# Designing a minibinder for the endoribonuclease YbeY

Target, YbeY from Nitrospirota: MKVLIQNRQKPTKLNLQKIKRDSAALLRLLGLKDAELSLLLVDDGRMKELNHKYRGIDRATDVLSFPQIQNKIQDTRFRIQDKKNRASCIVHRASLASLVLGDVVINLQAVKRQAPEHGLSFNEELRWLLVHGVLHLIGYDHERSKYAERKMRSKEKELRGYLGRSKN

Starting binder, 67 residues: EIVKITEEQAEEELEYFERRSRKAGGSPEIAARLKKLLNAFRAWIENRKSGSALRLIFELEELLEKA

Predicted structure:
């Protein structure tokens, strides 16, 4: 597996080795040991620019996921009106075992603000956003239905629990 | 927050970086690296090969700042 990290911010001090270890552990837990993940660490200013450019929202957010697999006409997953939503996740996992997943962009200033609001450490909050962003890259989509939301939240809780047990 | 870059947005980004690369000064090494990154981004647009979108965009931006 490859975890490619670009740290493009200075305001927030962080442990890049821990972020890389957590990302690698996450990919292994997901059965994606041959995949490539691009992780981009930014501040509020850069995130606001990205959010405006690609979503039209003139506001910083905490995480953006840019999946490698796009909504093209040739993608047969869009022909399945599946109320279960499991089909899209299964197809993504099978096709992504040896491929580039895409980009996860994390705003570390948002992590710093949100951690105390959630009663979490900085690293616990960062891990949560990492899990959330990667699950989006592989096809989890909490906005599609109440079932998809519960499925994603359940998977997030499972992965966060395991990653918390492997602390260094 | 899932972002799906449209083909139109991606082509606009490519055109932007191509224009900046033509106007950029710098060493032959920088010019070669820019060409390599632009080719990779074009391949990403065509068939999602040669890396990922934001990684390539961030590398192009960084290199152009040095040019």
């Amino acid at each position: 597996m490859k975890v490619l990290i670009q740290n493009r911010q200075k305001p927030t001090k962080l442990n890049l080795q821990k972020i890389k270890r957590d990302s690698a552990a996450l990919l292994r837990l997901l059965g994606l040991k041959d995949a490539e993940l691009s992780l981009l660490l930014v501040d509020d200013g850069r995130m606001k620019e990205l959010n405006h450019k690609y979503r039209g929202i003139d506001r910083a957010t905490d995480v953006l996921s840019f999946p490698q697999i796009q909504n093209k006409i040739q993608d047969t997953r869009f022909r399945i009106q599946d109320k279960k939503n499991r089909a899209s996740c299964i197809v993504h996992r099978a096709s992504l075992a040896s491929l580039v997943l895409g980009d996860v962009v994390i705003n570390l200033q948002a992590v710093k603000r949100q951690a105390p609001e959630h009663g979490l450490s900085f690293n616990e909050e960062l891990r949560w956003l990492l899990v959330h962003g990667v699950l989006h890259l592989i096809g989890y989509d909490h906005e599609r239905s109440k079932y998809a939301e519960r499925k994603m939240r359940s998977k997030e809780k499972e992965l966060r629990g395991y990653l918390g047990r492997s602390k260094n | 927050e899932i972002v799906k870059i449209t083909e139109e947005q991606a082509e606009e980004e490519l055109e932007y970086f191509e224009r900046r690369s033509r106007k950029a000064g710098g060493s032959p090494e920088i010019a070669a690296r820019l060409k390599k990154l632009l080719n990779a981004f074009r391949a990403w647009i065509e068939n999602r090969k040669s890396g990922s979108a934001l990684r390539l965009i961030f590398e192009l931006e960084e290199l152009l700042e040095k040019a």

The site combines a strand around the target's S65, a largely nonpolar surface formed by its L40, L50, Y54 and F66, and polar neighbours such as R8, R46, K53, Q68 and D103. The binder lays its N-terminal segment along the strand and sets its third helix against the nonpolar surface. All structures and binding effects described here are computed predictions, not laboratory measurements.

## E1→K + K4→S + L54→R

Following E1→K + K4→S + L54→R, the binder is predicted to bind far more weakly, and the model finds no reliable placement for it. The binder's L54 had rested against the target's L40 and F66. Burying a charge there is plausibly costly, though the three replacements cannot be separated.

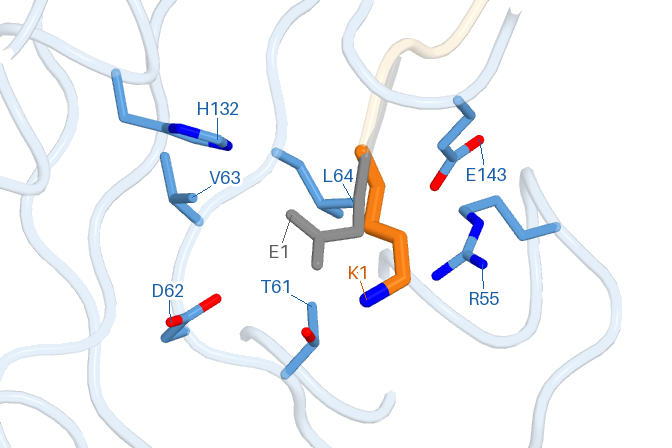
Binder E1→K near target R55, D62 and L64, with the old side chain gray, the new one orange and target residues blue. Throughout, dashed lines are the polar contacts of just the one model drawn; the text goes by what most predictions agree on, which may be fewer bonds.

## I2→T + L54→M + R55→A

The I2→T + L54→M + R55→A form is predicted to grip about as tightly as the start, which remains the best design so far. Threonine gives up the target's H136 and D141, and alanine gives up its L4 and S38. Methionine, flexible and still nonpolar, trades the target's L40 for L50 and Y54 while keeping F66. Gains and losses may cancel.

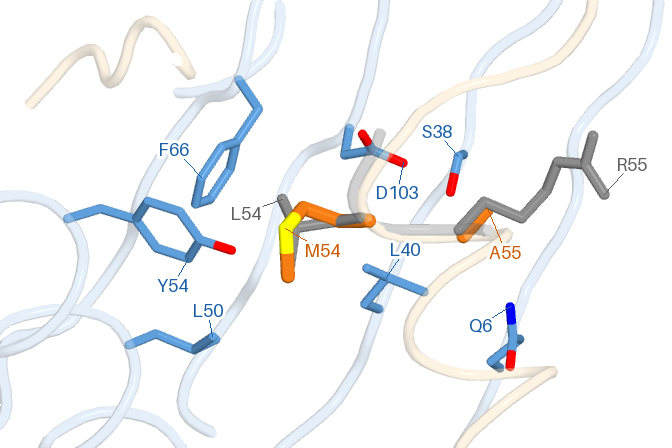
Binder L54→M and R55→A among target Q6, L40, L50, Y54 and F66.

## Q9→N + R55→S + E62→D

Versus the best design so far, Q9→N + R55→S + E62→D is predicted to be a much weaker binder, with no dependable bound arrangement. All three side chains shorten. The binder's Q9 had reached the target's Y54, and its E62 had formed a salt bridge with the target's R8, so lost reach may matter.

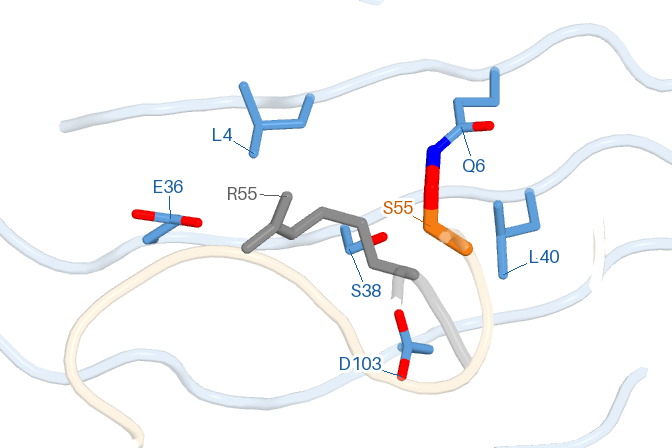
Binder R55→S near target L4, Q6, S38 and D103.

## Q9→Y + E13→R + E46→L

With Q9→Y + E13→R + E46→L introduced, predicted affinity falls sharply. Tyrosine engages the target's K53 and Y54, but arginine loses the salt bridge and hydrogen bond that the binder's E13 made to those residues. A positive charge beside a lysine is a likely liability. Binder position 46 has no lasting target contact in either form.

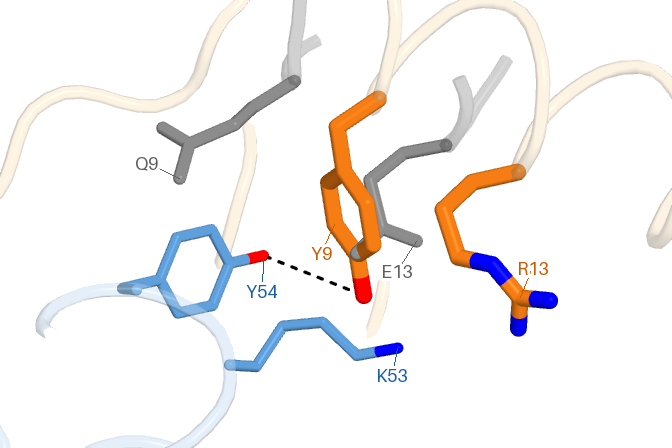
Binder Q9→Y and E13→R beside target K53 and Y54.

## E1→Q + E13→D

Following E1→Q + E13→D, the binder is predicted to bind more strongly, and this becomes the best design so far. Glutamine removes a negative charge near the target's D62 and touches its L64 instead of its R55. Aspartate, though shorter, keeps the salt bridge to the target's K53 and the hydrogen bond to its Y54. Relief of repulsion is a reasonable explanation, but neither replacement is tested alone.

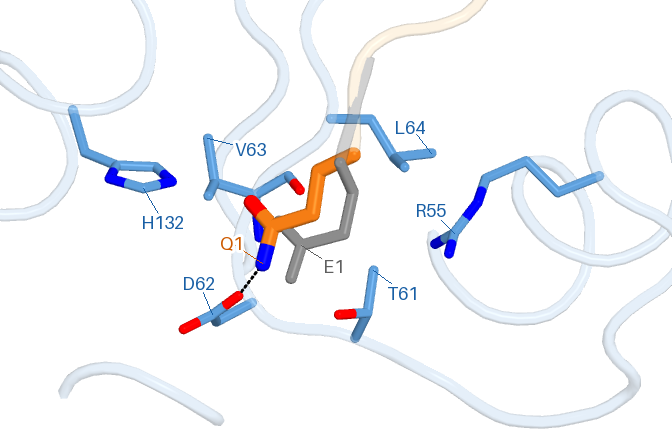
Binder E1→Q near target R55, D62 and L64.

## I2→T + W44→A + G51→R

The I2→T + W44→A + G51→R form is predicted to grip far less tightly. The target's Q68 loses hydrogen bonds from the binder's W44 and R48 backbone, although the backbone bond from position 51 survives. Since I2→T appeared earlier without a net penalty, suspicion falls more on the region around the target's Q68.

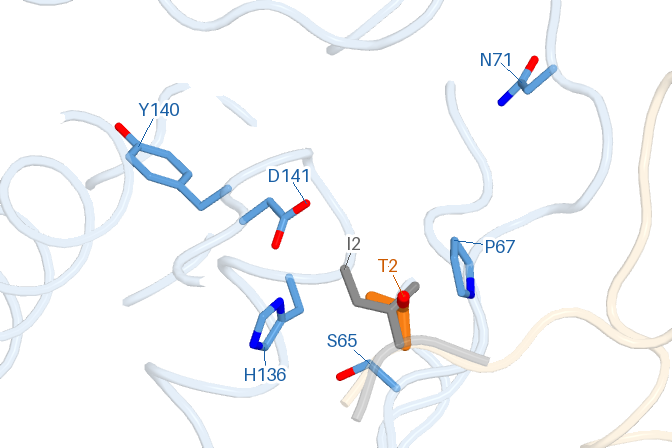
Binder I2→T near target P67, H136 and D141.

## Q1→G + S52→A

Versus the best design so far, Q1→G + S52→A is predicted to be an equally good binder, and is not carried forward. Glycine gives up the target's L64 but adds backbone pairing with its V63, alongside that with S65. Alanine lacks the hydroxyl that bonded to the target's D103, which may offset a gain.

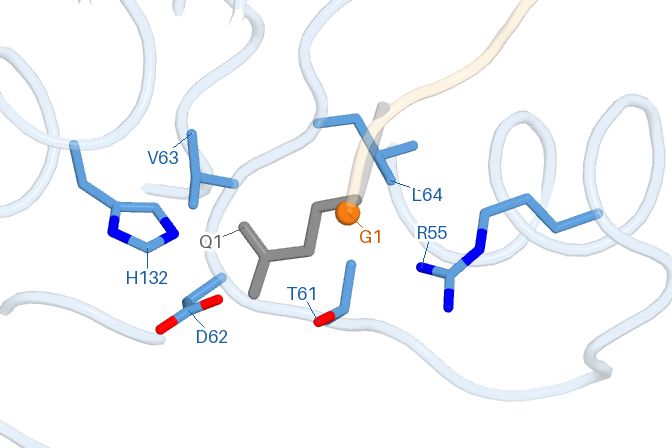
Binder Q1→G beside target V63 and L64.

## Q9→W + D13→I + I57→F

With Q9→W + D13→I + I57→F introduced, predicted affinity drops steeply and the binder's position becomes uncertain. Its Q9 and D13 had made polar bonds to the target's K53 and Y54. Isoleucine cannot form a salt bridge, and two new aromatic rings may crowd that target helix.

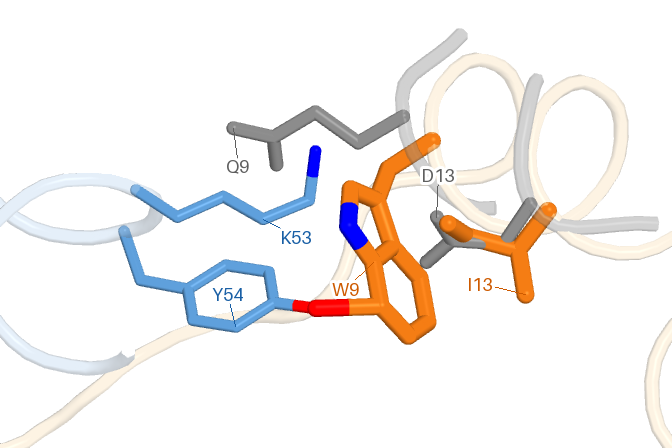
Binder Q9→W and D13→I near target K53 and Y54.

## Q1→G + I45→V + S50→G

Following Q1→G + I45→V + S50→G, the binder is predicted to bind more strongly, making this the best design so far. Glycine 1 again pairs with the backbone of the target's V63 and S65, this time with the binder's S52 intact. Binder positions 45 and 50 make no persistent target contact before or after, so any contribution is probably indirect, perhaps through loop shape.

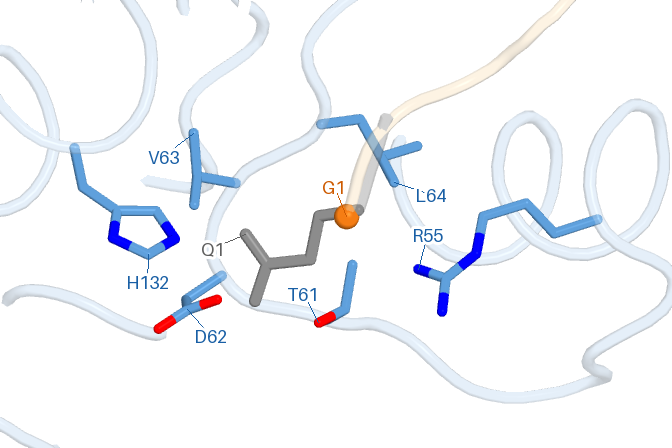
Binder Q1→G near target D62, V63 and L64.

## S52→N + E62→P

The S52→N + E62→P form is predicted to grip less tightly. Asparagine adds contacts with the target's E36 and S38, but the hydrogen bonds from binder positions 52 and 53 to the target's D103 disappear. Proline abandons the salt bridge to the target's R8 and may also distort the binder's helix.

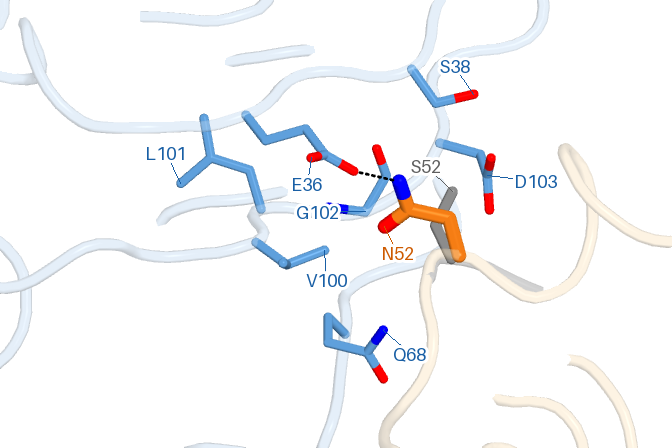
Binder S52→N among target E36, S38, G102 and D103.

## I2→T + W44→A + R55→A

Versus the best design so far, I2→T + W44→A + R55→A is predicted to be the weaker binder. Threonine finds a hydrogen bond to the target's H136, but the binder's W44 and R48 bonds to the target's Q68 are again lost, as is its S52 bond to D103. I2→T and R55→A appeared together in a neutral design, which points tentatively to the missing tryptophan.

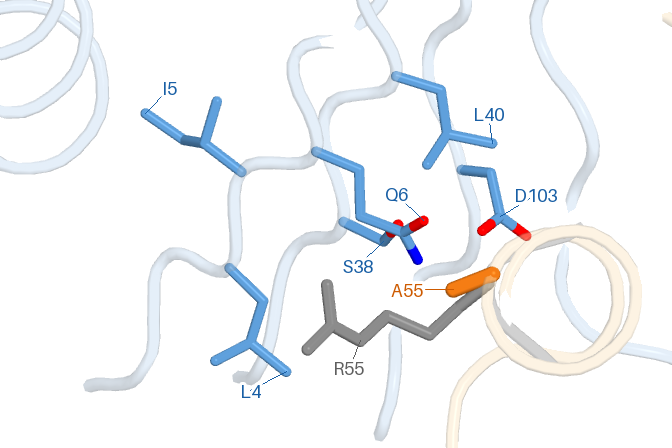
Binder R55→A near target L4, Q6, S38 and D103.

## I5→L + E61→Y

With I5→L + E61→Y introduced, predicted affinity falls greatly. Leucine keeps the target's Y54 but loses its F66, suggesting that branching matters even between side chains of equal size. Tyrosine forfeits the salt bridge to the target's R46 without finding another stable partner. Either loss could be responsible.

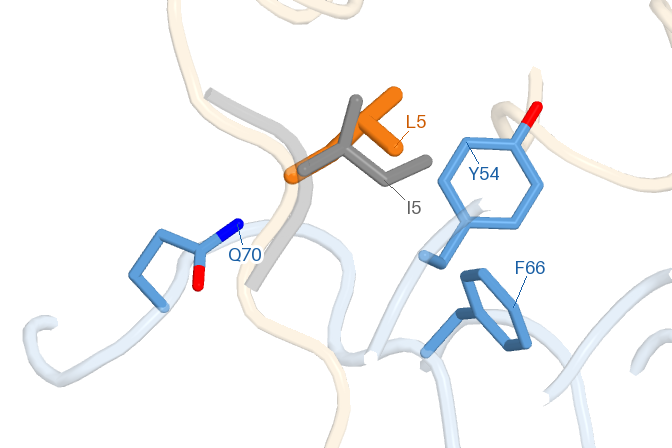
Binder I5→L beside target Y54 and F66.

## K4→Y + I57→E + E59→L

Following K4→Y + I57→E + E59→L, the binder is predicted to bind about as strongly as before, so the best design so far stands. All three binder positions previously just grazed the target. Tyrosine now lies against the target's P67 and Q70, glutamate bonds to its Y54, and leucine meets its Q6. These added contacts bring no evident benefit.

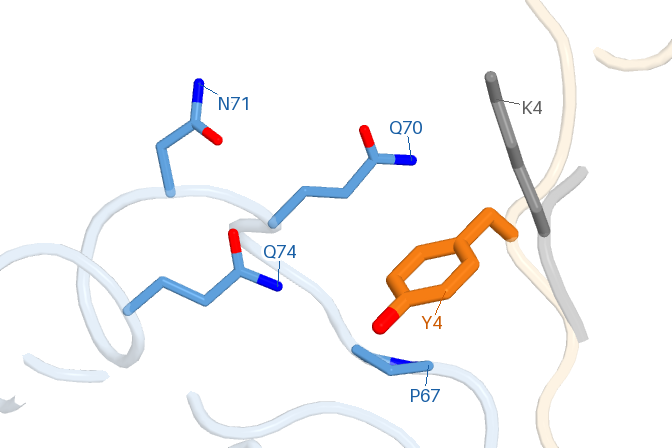
Binder K4→Y near target P67, Q70 and N71.

## G1→Q + G51→R + S52→H

The G1→Q + G51→R + S52→H form is predicted to grip less tightly. Glutamine gives up backbone pairing with the target's V63, and arginine loses the backbone bond to its Q68. Histidine spreads across the target's E36 to S38, but binder positions 52 and 53 stop bonding to D103, and the salt bridge to the target's R8 breaks. Bulk in this loop may displace the following helix.

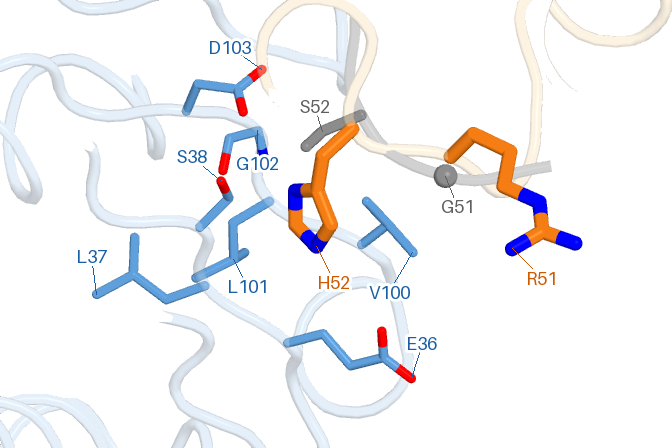
Binder S52→H and G51→R near target E36, S38, V100 and D103.

## A53→R + E62→D

Versus the best design so far, A53→R + E62→D is predicted to be a far weaker binder. Aspartate keeps the salt bridge to the target's R8, though with less side-chain contact. Arginine reaches the target's Y54, while the binder's I5 loses both Y54 and F66. The long side chain may be pushing I5 out of place.

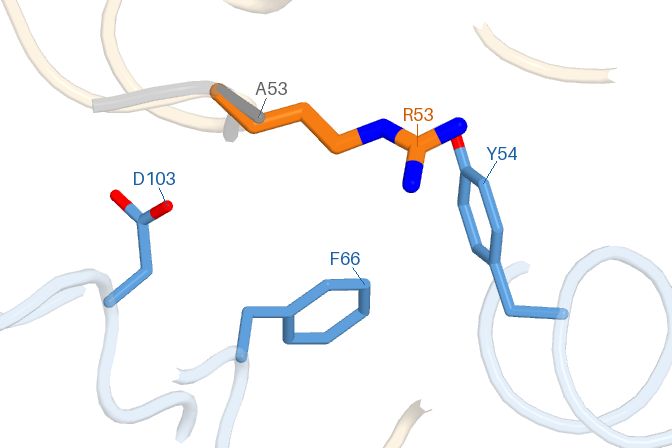
Binder A53→R among target Y54, F66 and D103.

## V3→H + I57→Q + F58→W

With V3→H + I57→Q + F58→W introduced, predicted affinity declines sharply. Histidine and glutamine each bond to the target's Y54, but histidine loses its L64. Tryptophan retains only the target's R8 and L40, whereas phenylalanine also reached V42, R46 and L50. The larger ring probably fits this pocket poorly.

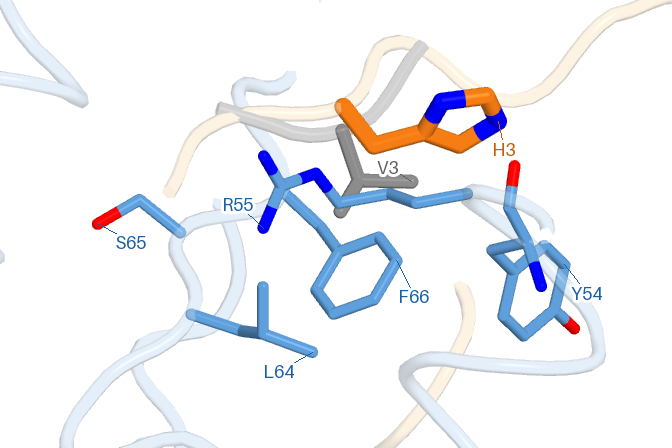
Binder V3→H beside target Y54, R55, L64 and F66.

## I2→M + F58→Y

Following I2→M + F58→Y, the binder is predicted to bind more weakly. Methionine keeps the target's H136 but loses its P67 and D141. Tyrosine gains a hydrogen bond to the target's R46 while losing V42 and the backbone bond to R8. The added hydroxyl may shift the ring, although the methionine could share the blame.

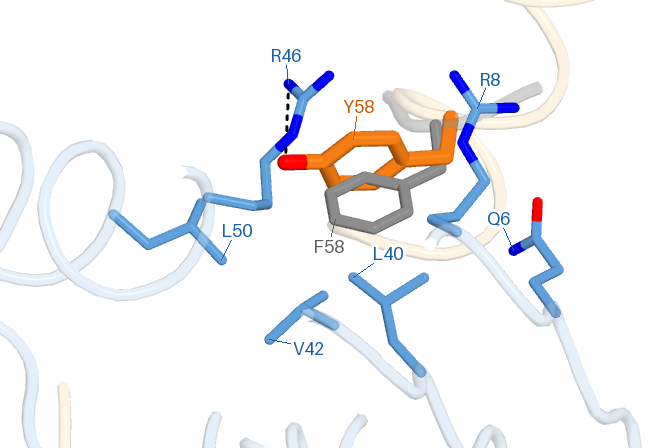
Binder F58→Y among target R8, L40, V42, R46 and L50.

## V3→W + L54→Y + R55→I

The V3→W + L54→Y + R55→I form is predicted to grip far less tightly, and no convincing complex emerges. The binder's V3 and L54 both lay against the target's F66. Large aromatic rings at both positions probably overfill the space.

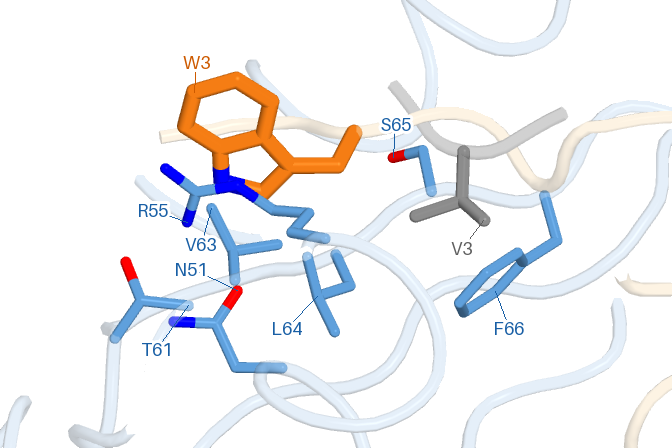
Binder V3→W near target R55, L64, S65 and F66.

## I2→V + L54→T

Versus the best design so far, I2→V + L54→T is predicted to be a much weaker binder. Valine loses the target's D141. Threonine adds a hydrogen bond to the target's D103 but no longer reaches its F66, and the backbone bonds from the binder's G51 and A53 to the target's Q68 and D103 vanish. A small polar residue seems a poor substitute for leucine here.

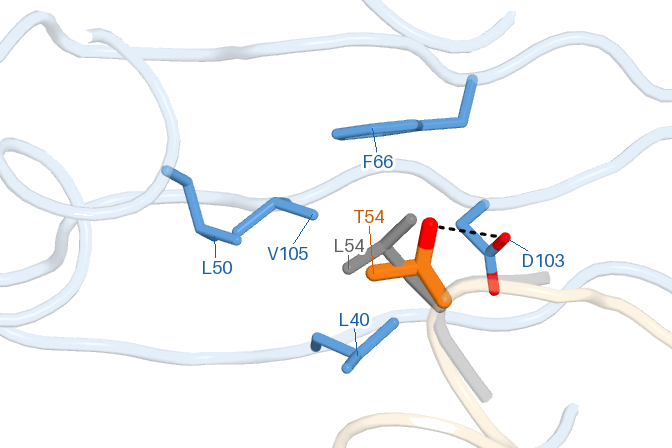
Binder L54→T near target L40, F66 and D103.

## What this target wants from a binder

The best design overall comes from Q1→G + I45→V + S50→G and carries E1→G + E13→D + I45→V + S50→G relative to the start. It has a confidently modelled interface and is predicted to bind more strongly than the starting binder.

Final sequence: GIVKITEEQAEEDLEYFERRSRKAGGSPEIAARLKKLLNAFRAWVENRKGGSALRLIFELEELLEKA

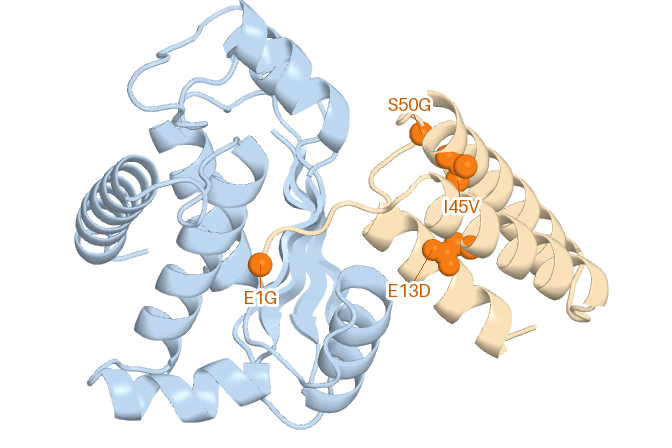
The final complex, with the target pale blue, the binder pale orange and side chains that differ from the start as orange spheres.

Because replacements always come in groups, preferences at single positions are inferences. The predictions favor a binder that begins with an uncharged residue and pairs its backbone with the target's V63 and S65. They favor closely fitted nonpolar side chains: the binder's V3, I5 and L54 around the target's F66, and its F58 against the target's L40, V42 and L50. Methionine also appears acceptable at binder position 54.

Around this core, the predictions favor acidic residues at binder positions 13, 61 and 62, facing the target's K53, R46 and R8 respectively, with the binder's Q9 beside the target's Y54. They also favor keeping the binder's W44 and small residues at positions 51 to 53, which preserves hydrogen bonds to the target's Q68 and D103.

The changes to avoid, on these predictions, are larger aromatics in the core, charged or small polar residues at binder position 54, bulk at positions 51 to 53, and loss of the salt bridges. Extra contacts at the edge do not appear to make up for disturbing that fit.